Researcher: The target is an insect (Neoptera) ricin B lectin domain-containing protein, possibly a single domain of it: MPYFYIQNIEIELVLDLKEAEDEGEDEVLMYPYHGGPNQLWEYKDGMIYSKHNGLVLDLNVETGNVSTHEAHGGPNQKWHFDEDGTIRSDVEDLVLDISEGRIEPGTRVIGYSKHGGPNQIFRMVTVDEE

The starting binder is a nanobody of 118 residues: EVQLVESGGGLVQPGGSLRLSCTASGMDISSRQVGWYRQAPGNQRELAATITSKGRIYYADSVKGRFTISRDKNTVYLQMNSLKPEDTAVYYCHLVDERGIFNGVSYWGQGTQVTVSS

A model of the two together, with the target as the first chain:
Amino acid sequence: MPYFYIQNIEIELVLDLKEAEDEGEDEVLMYPYHGGPNQLWEYKDGMIYSKHNGLVLDLNVETGNVSTHEAHGGPNQKWHFDEDGTIRSDVEDLVLDISEGRIEPGTRVIGYSKHGGPNQIFRMVTVDEE
Amino acid sequence: EVQLVESGGGLVQPGGSLRLSCTASGMDISSRQVGWYRQAPGNQRELAATITSKGRIYYADSVKGRFTISRDKNTVYLQMNSLKPEDTAVYYCHLVDERGIFNGVSYWGQGTQVTVSS
Repeated sequence: MPYFYIQNIEIELVLDLKEAEDEGEDEVLMYPYHGGPNQLWEYKDGMIYSKHNGLVLDLNVETGNVSTHEAHGGPNQKWHFDEDGTIRSDVEDLVLDISEGRIEPGTRVIGYSKHGGPNQIFRMVTVDEE
Repeated sequence: EVQLVESGGGLVQPGGSLRLSCTASGMDISSRQVGWYRQAPGNQRELAATITSKGRIYYADSVKGRFTISRDKNTVYLQMNSLKPEDTAVYYCHLVDERGIFNGVSYWGQGTQVTVSS
């Protein structure tokens, strides 16, 4: 499957991996597209891999935070691109969600109960000119 | 197939201005995602400015207040004022062709060189 970026259909910002500057955890944020590897993803084995570091999108079930971690294939790392534009976790119908429906660059991405609002609807944009 | 052609680059002195144009042949881009990106030698490509399909505009912090993005039916523009040597780069036009509600394909132009040097 080719690389793609994941864009919210309402605000048109994309999932952006921000590496921790220190020993903190990486963050997944909404940011304007620039084409760097930290905004590009690959889908394989039900998991979403970052081109930047080779880690997978990982939902922390206790906090709802989305970050990247080494792949282990658990349900909190399994995602489905549903026909309604939601990106659904194997964990209890949680979907990718822009925190609090905010529209500003740098807003955090979380897992949240599906409600179908625009802050939960995404498109995949293929980057095919290699 | 969509083709993007950039023009308007060149050599300019610090403090000068340039206006870049990017034309999408045979496509109305007035409601499409379009933007300008730049890449200096040895660096990763970075955002300069983008317009969303709904008209929201984002600028990189390094160009805010100096660059202005705009568009018409088939052309996107980048007005670059108060140019600095740090703005030297190849500038690329970017377009998203939406293939459905939940899918798209991105296209890049071939680039136009901007050089800011005394």

Numbering each chain sequentially, without an antibody scheme, how does it sit?

Modeller: Every structure and every effect on binding here is computed, not measured. The binder's CDR3 runs alongside a target strand, with F102, G104 and S106 making backbone hydrogen bonds to target M124 and T126. Nearby, binder E98 forms a salt bridge with target R123. In CDR1, Q33 hydrogen-bonds to target Q7, while CDR2 covers the target loop around E10, I11 and E12. The binder's framework joins in too, with Y37 against target Y33 and H34, and L47 against target P32.

Researcher: We'll call the best design so far the parent. Does the Y107F variant retain less affinity than the parent?

Modeller: No, it is predicted to retain about the same, so the parent stays. Binder Y107, in CDR3, has no steady contact with the target, and phenylalanine only grazes target D128. The lost hydroxyl seems to have little to do at this interface.

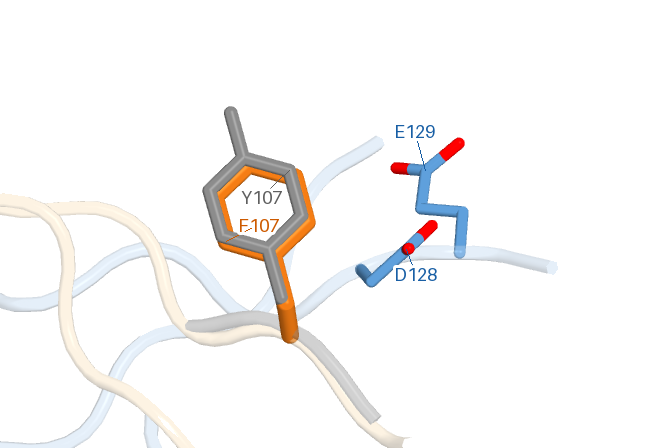
Y107F near target D128 and E129, with the old side chain gray, the new one orange and target residues blue. Only one of the repeated predictions is pictured each time, with dashes for its possible hydrogen bonds; only those that persist from model to model count as bonds in the text.

Researcher: Relative to the parent, is E98Y/F102G a tighter or a looser binder?

Modeller: Far looser in the prediction. In the parent's CDR3, E98 pairs with target R123 and F102 lies against target E83, D84, G85 and I121. The variant cannot be placed reliably, so its contacts are unknown. Losing the charge, the ring or both could be responsible.

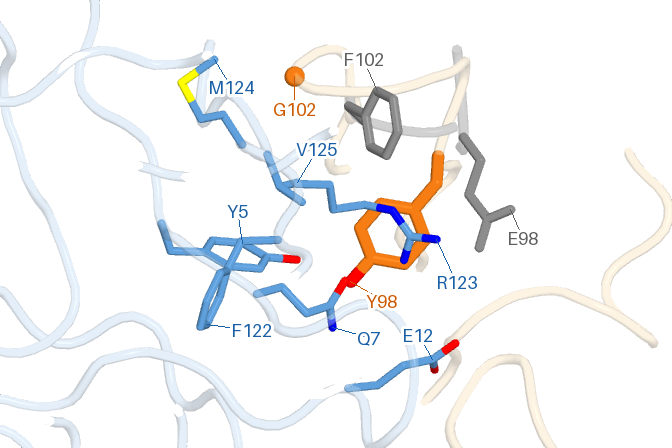
E98Y/F102G laid onto the parent's pose, with target E12, R123 and M124.

Researcher: Would the nanobody bind better or worse after Q33K/G104F?

Modeller: It is expected to bind much worse. Binder Q33 hydrogen-bonds to target Q7, and binder G104 pairs its backbone with target M124 and T126. No dependable pose emerges for the variant. Lysine might disrupt the first contact and a bulky ring might crowd the backbone pairing, but this round cannot separate them.

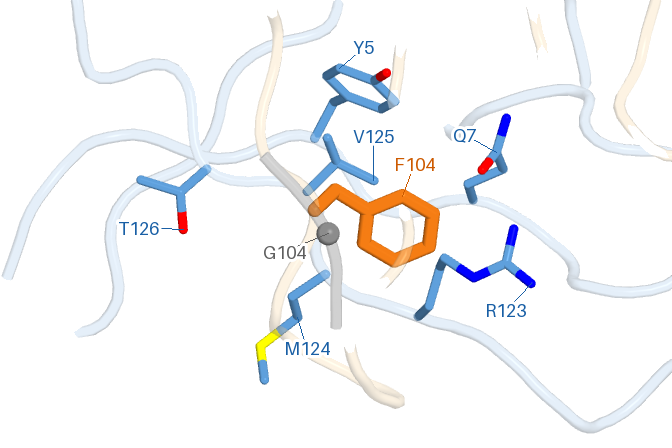
G104F laid onto the parent's pose, beside target M124, V125 and T126.

Researcher: Does Y58Q retain less affinity than the parent?

Modeller: Yes, its predicted affinity is lower. Y58, in the binder's CDR2, hydrogen-bonds to the backbone of target I11 and rests against target L13, P32 and P105. The variant's placement is uncertain. Glutamine can still form hydrogen bonds, but it is probably a poor substitute for a broad ring among those nonpolar residues.

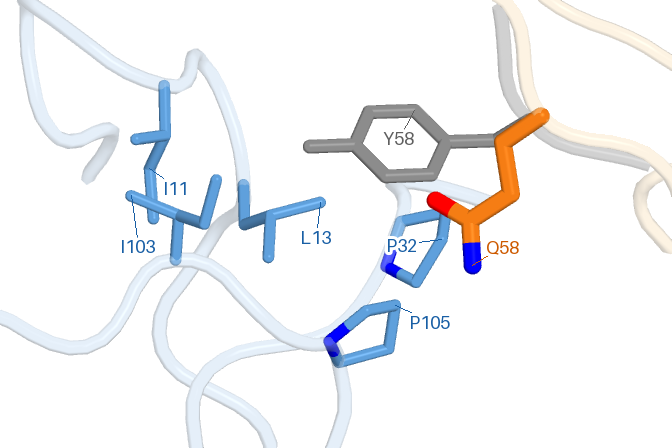
Y58Q overlaid on the parent's pose, among target I11, L13, P32 and P105.

Researcher: Is F102L/V105I tighter or looser than the parent?

Modeller: Tighter, as modelled, and it becomes the new parent. Binder L102 keeps the backbone bond to target M124 and still meets target E83 and G85, though no longer D84 or I121. Binder I105 brushes target V125 and T126, just as valine does. These contacts don't explain the gain, and neither mutation can take the credit alone.

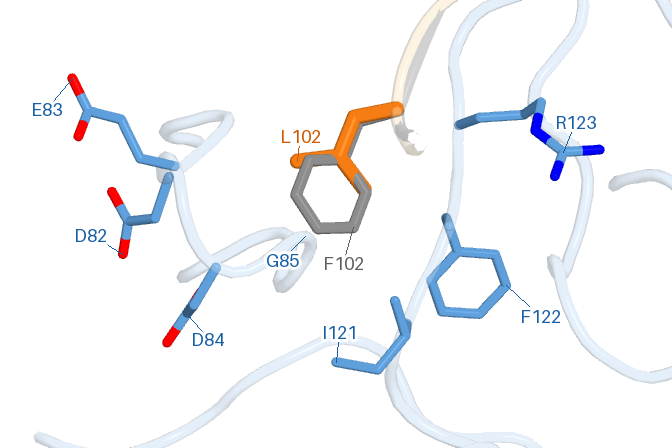
F102L beside target E83, D84, G85 and I121.

Researcher: Would binding be better or worse after Y58R?

Modeller: Far worse, by the prediction. The binder gives up the tyrosine that bonds to target I11 and covers target L13, P32 and P105, and no reliable pose results. Arginine is large, but flexible and charged. Taken with the glutamine result, this suggests that the patch prefers an aromatic ring to a flexible polar chain.

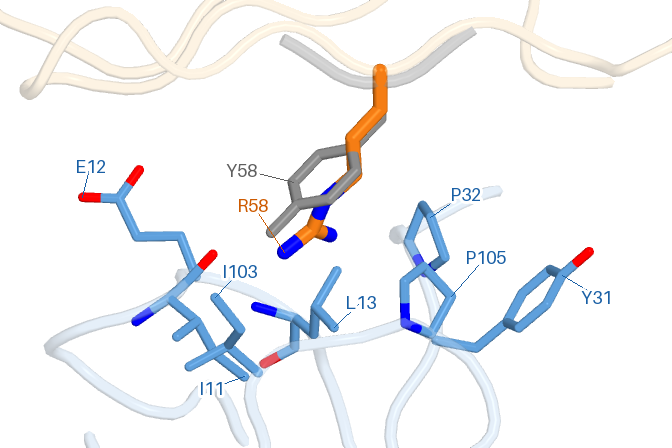
Y58R overlaid on the parent's pose, with target I11, E12, L13, P32 and P105.

Researcher: Does T52V/E98M retain less affinity?

Modeller: Yes, it is computed to retain far less. Binder T52, in CDR2, sits against target E12, and valine replaces its hydroxyl with a methyl group. Methionine at binder 98 cannot form the salt bridge to target R123. Either could matter, and the variant's pose is too uncertain to show new contacts.

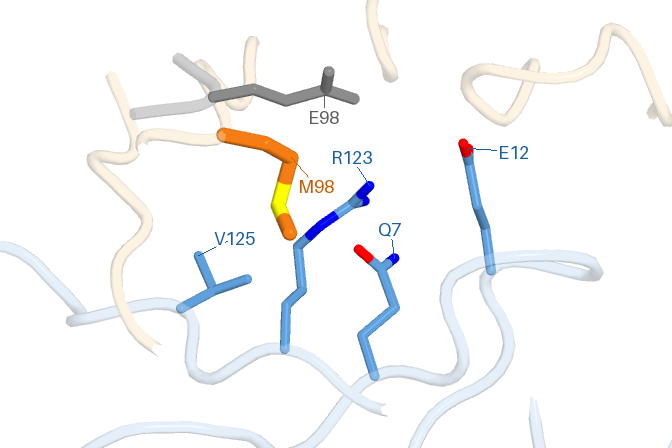
E98M laid onto the parent's pose, near target Q7, E12, R123 and V125.

Researcher: Relative to the parent, is E98D tighter or looser?

Modeller: It is predicted to be much looser. Binder D98 still forms a salt bridge with target R123, and it even avoids glutamate's close approach to the like-charged target E12. Elsewhere, binder L102 gains contact with target D84, but binder K54 loses its salt bridge to target E10 and binder I101 its backbone hydrogen bond to target R123. Aspartate is one carbon shorter, so reaching the same partner may pull other contacts out of place.

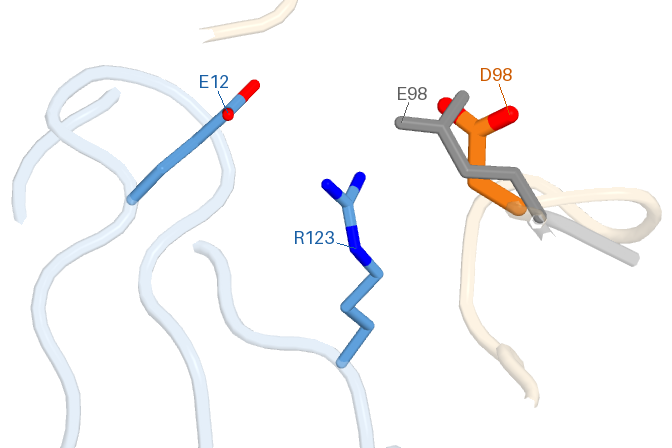
E98D with target E12 and R123.

Researcher: Would the nanobody bind better or worse with I105Y?

Modeller: Worse, as modelled. Binder I105 only skims target V125 and T126, whereas tyrosine settles against T126. However, binder Y58 leaves target P32, and binder I101 loses its bond to target R123. The closer local contact may come at the expense of the wider fit.

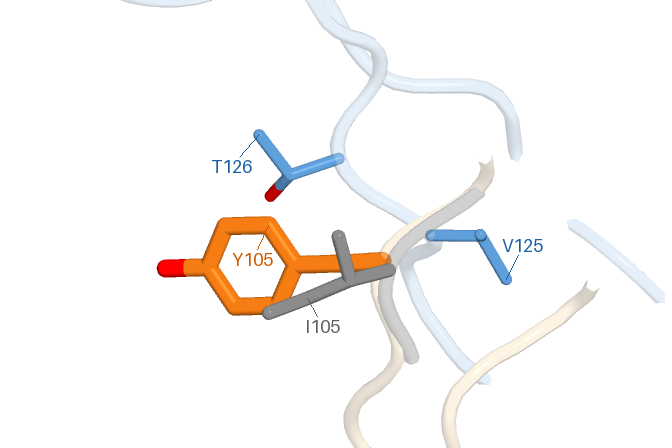
I105Y next to target V125 and T126.

Researcher: Does G104Y retain less affinity than the parent?

Modeller: Yes, far less is predicted. Binder G104 bonds through its backbone to target M124 and T126, and with tyrosine there the complex has no trustworthy pose. Glycine probably allows a close approach or a backbone shape that a ring prevents, which would also fit the round containing G104F.

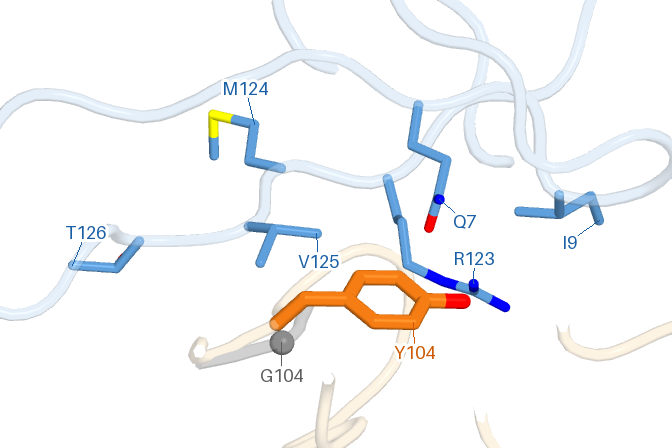
G104Y laid onto the parent's pose, with target Q7, M124, V125 and T126.

Researcher: Is S106E a tighter or a looser binder?

Modeller: Far tighter in the prediction, and the mutation is carried forward. Binder E106 keeps serine's backbone pairing with target T126. It adds hydrogen bonds to target Y33 and the backbone of target D128, and lies against both residues and target V127. The longer side chain seems to reach partners that serine cannot.

The wider interface shifts too. Binder R56 gains a salt bridge to target E12, and binder Q33 and R45 gain hydrogen bonds to target R123 and H34 respectively, while binder S53 loses its backbone bond to target E12.

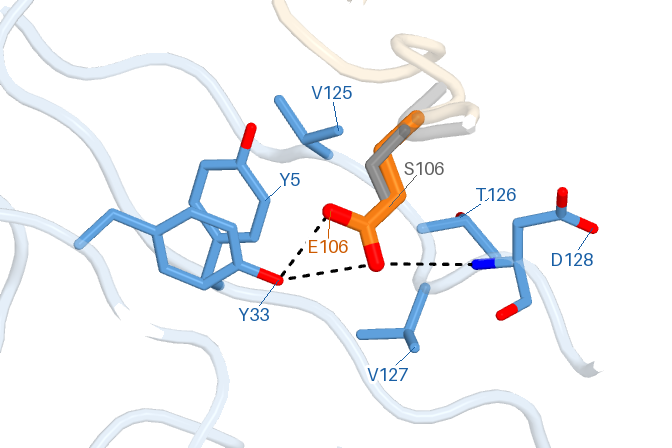
S106E among target Y33, T126, V127 and D128.

Researcher: Would binding be better or worse after E98M/L102I?

Modeller: Much worse is the expectation. In this parent, E98 still pairs with target R123, while L102 only lightly meets target D82 and M124. The variant has no dependable placement. Losing the salt bridge is a plausible cause, but isoleucine's branch next to the backbone could also disturb CDR3.

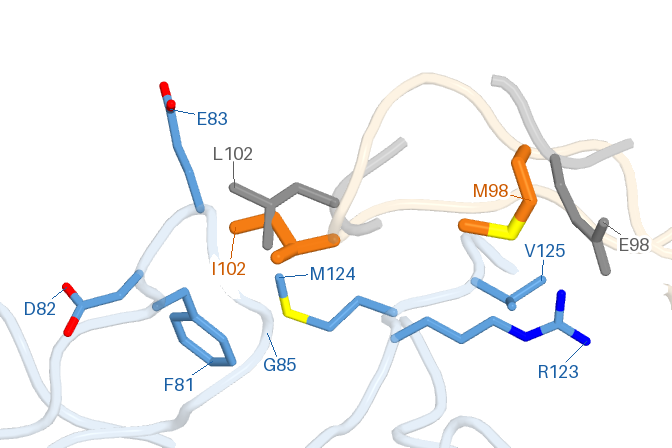
E98M/L102I overlaid on the parent's pose, with target D82, E83, R123 and M124.

Researcher: Does N103W retain less affinity than the parent?

Modeller: No, it is predicted to hold more, and it becomes the parent. Binder N103, in CDR3, hardly reaches target M124, whereas tryptophan lies against target F4, F81 and M124. Covering that hydrophobic patch with a large ring likely explains the gain. Binder L102 also picks up target F81 and D82, and binder I101 bonds to target R123, although the recently gained bonds from binder Q33 and R45 disappear.

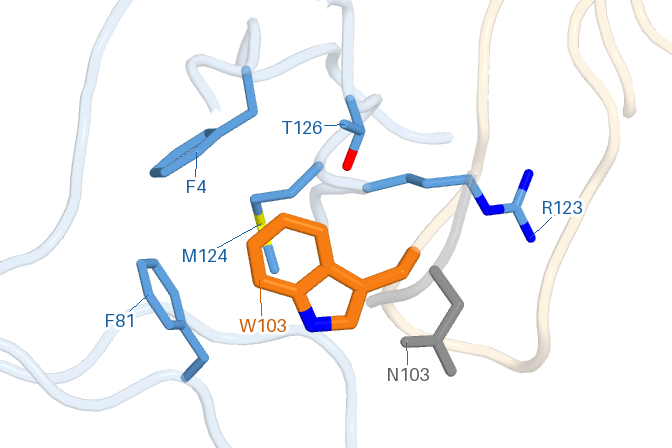
N103W with target F4, F81 and M124.

Researcher: Is I105L tighter or looser than that parent?

Modeller: Looser, as computed. Leucine rests on target T126, which isoleucine only brushes. In the binder's CDR2, T50 gains target E12, but T52 loses target I11, S53 its bond to target R123, and K54 its contact with target I9. As with tyrosine, more contact at binder 105 accompanies losses elsewhere, perhaps because isoleucine better supports an extended backbone.

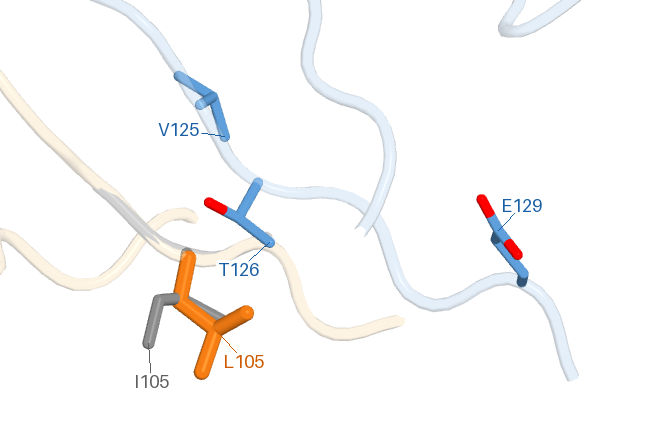
I105L near target V125, T126 and E129.

Researcher: Would the nanobody bind better or worse after T52K/E98L?

Modeller: It is predicted to bind far worse. Binder K52 gains a salt bridge to target E12 but loses threonine's contact with target I11. Binder L98 still touches target R123, without the charge pairing, and binder Q33 loses its bond to target Q7. The new salt bridge apparently fails to compensate, though the blame cannot be divided between the mutations.

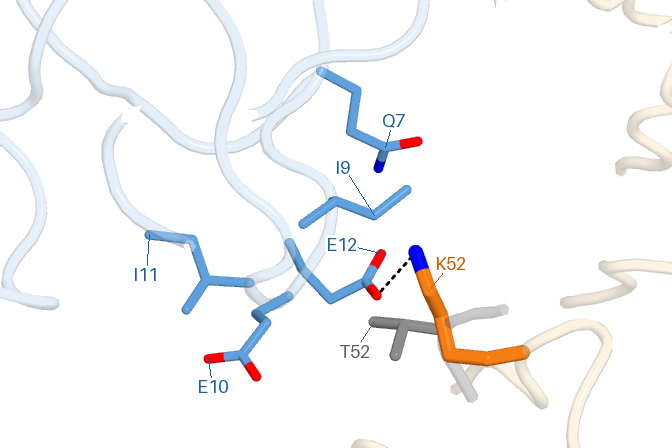
T52K beside target I9, E10, I11 and E12.

Researcher: Does W103L/E106S retain less affinity?

Modeller: Yes, its modelled affinity is much lower. Binder L103 reaches target M124 but not F4 or F81. Binder S106 keeps the backbone bond to target T126 and contact with target V127, but loses target Y33. Each mutation removes contacts that came with an earlier gain, so both probably contribute.

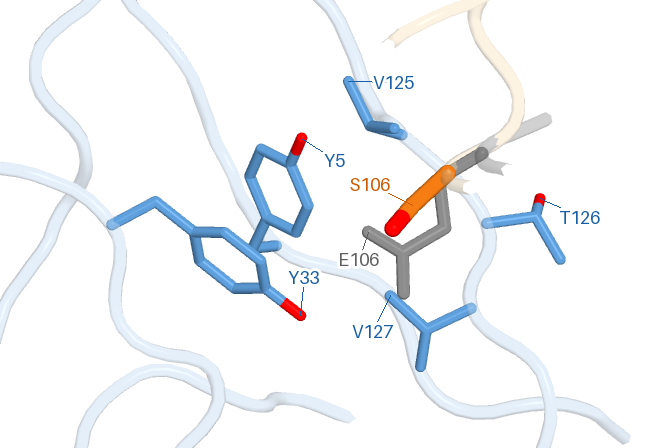
E106S with target Y33, T126 and V127.

Researcher: Relative to the parent, is W103D tighter or looser?

Modeller: Far looser, by the prediction. Where tryptophan covers target F4, F81 and M124, aspartate merely grazes target R123 and M124. A short, charged side chain seems ill suited to that hydrophobic surface. Framework contacts also rearrange, with binder Y37 replacing binder Q44 against target H34.

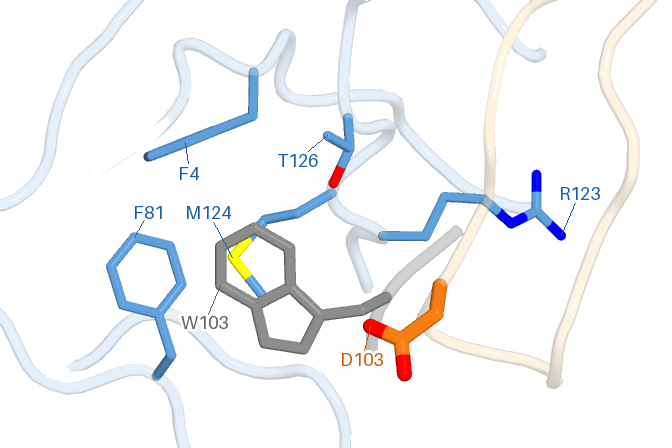
W103D with target F4, F81, R123 and M124.

Researcher: Would binding be better or worse after E98Y/W103G?

Modeller: It is expected to be much worse. The binder loses both the charge that pairs with target R123 and the ring that covers target F4, F81 and M124. No reliable pose is available, so how each loss contributes is unclear.

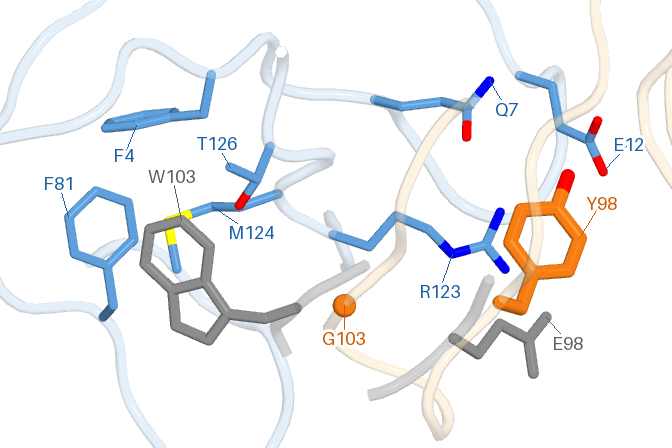
E98Y/W103G with target F4, F81, R123 and M124.

Researcher: Which design comes out best overall?

Modeller: The one carrying F102L/N103W/V105I/S106E, all in CDR3. Its interface is modelled with confidence, and it is predicted to bind far better than the start. Its sequence is: EVQLVESGGGLVQPGGSLRLSCTASGMDISSRQVGWYRQAPGNQRELAATITSKGRIYYADSVKGRFTISRDKNTVYLQMNSLKPEDTAVYYCHLVDERGILWGIEYWGQGTQVTVSS

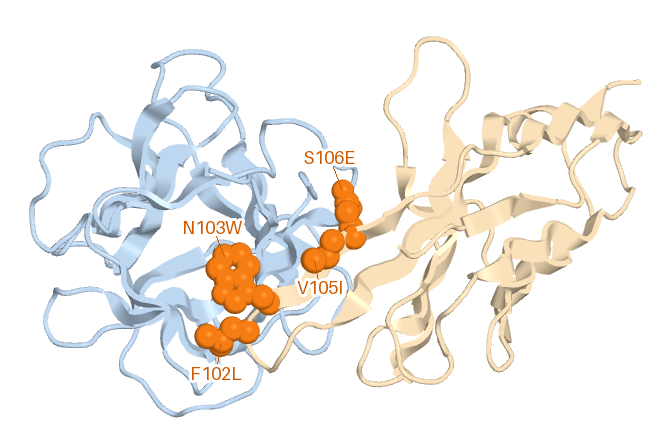
The whole final complex, with the target pale blue, the binder pale orange and the side chains that differ from the start as orange spheres.

Researcher: What does this target want from a binder?

Modeller: The predictions favor a CDR3 that pairs its backbone with target M124 and T126, keeping glycine at binder 104. Around it, they favor glutamate at binder 106 to reach target Y33, tryptophan at binder 103 to cover target F4, F81 and M124, and glutamate at binder 98 to pair with target R123. Tyrosine is the preferred residue of those tried at binder 58, by the target's I11 and E12 loop. Binder L102 and I105 are favored as a pair.

They disfavor a bulky ring at binder 104, a small charged residue at 103, glutamine or arginine at 58, and leucine or tyrosine at 105. At binder 98, length seems to matter even when the charge is kept. Every variant with a neutral residue there also fares badly, though each carries a second mutation. An added contact appears to help predicted binding only when the rest of the interface can accommodate it.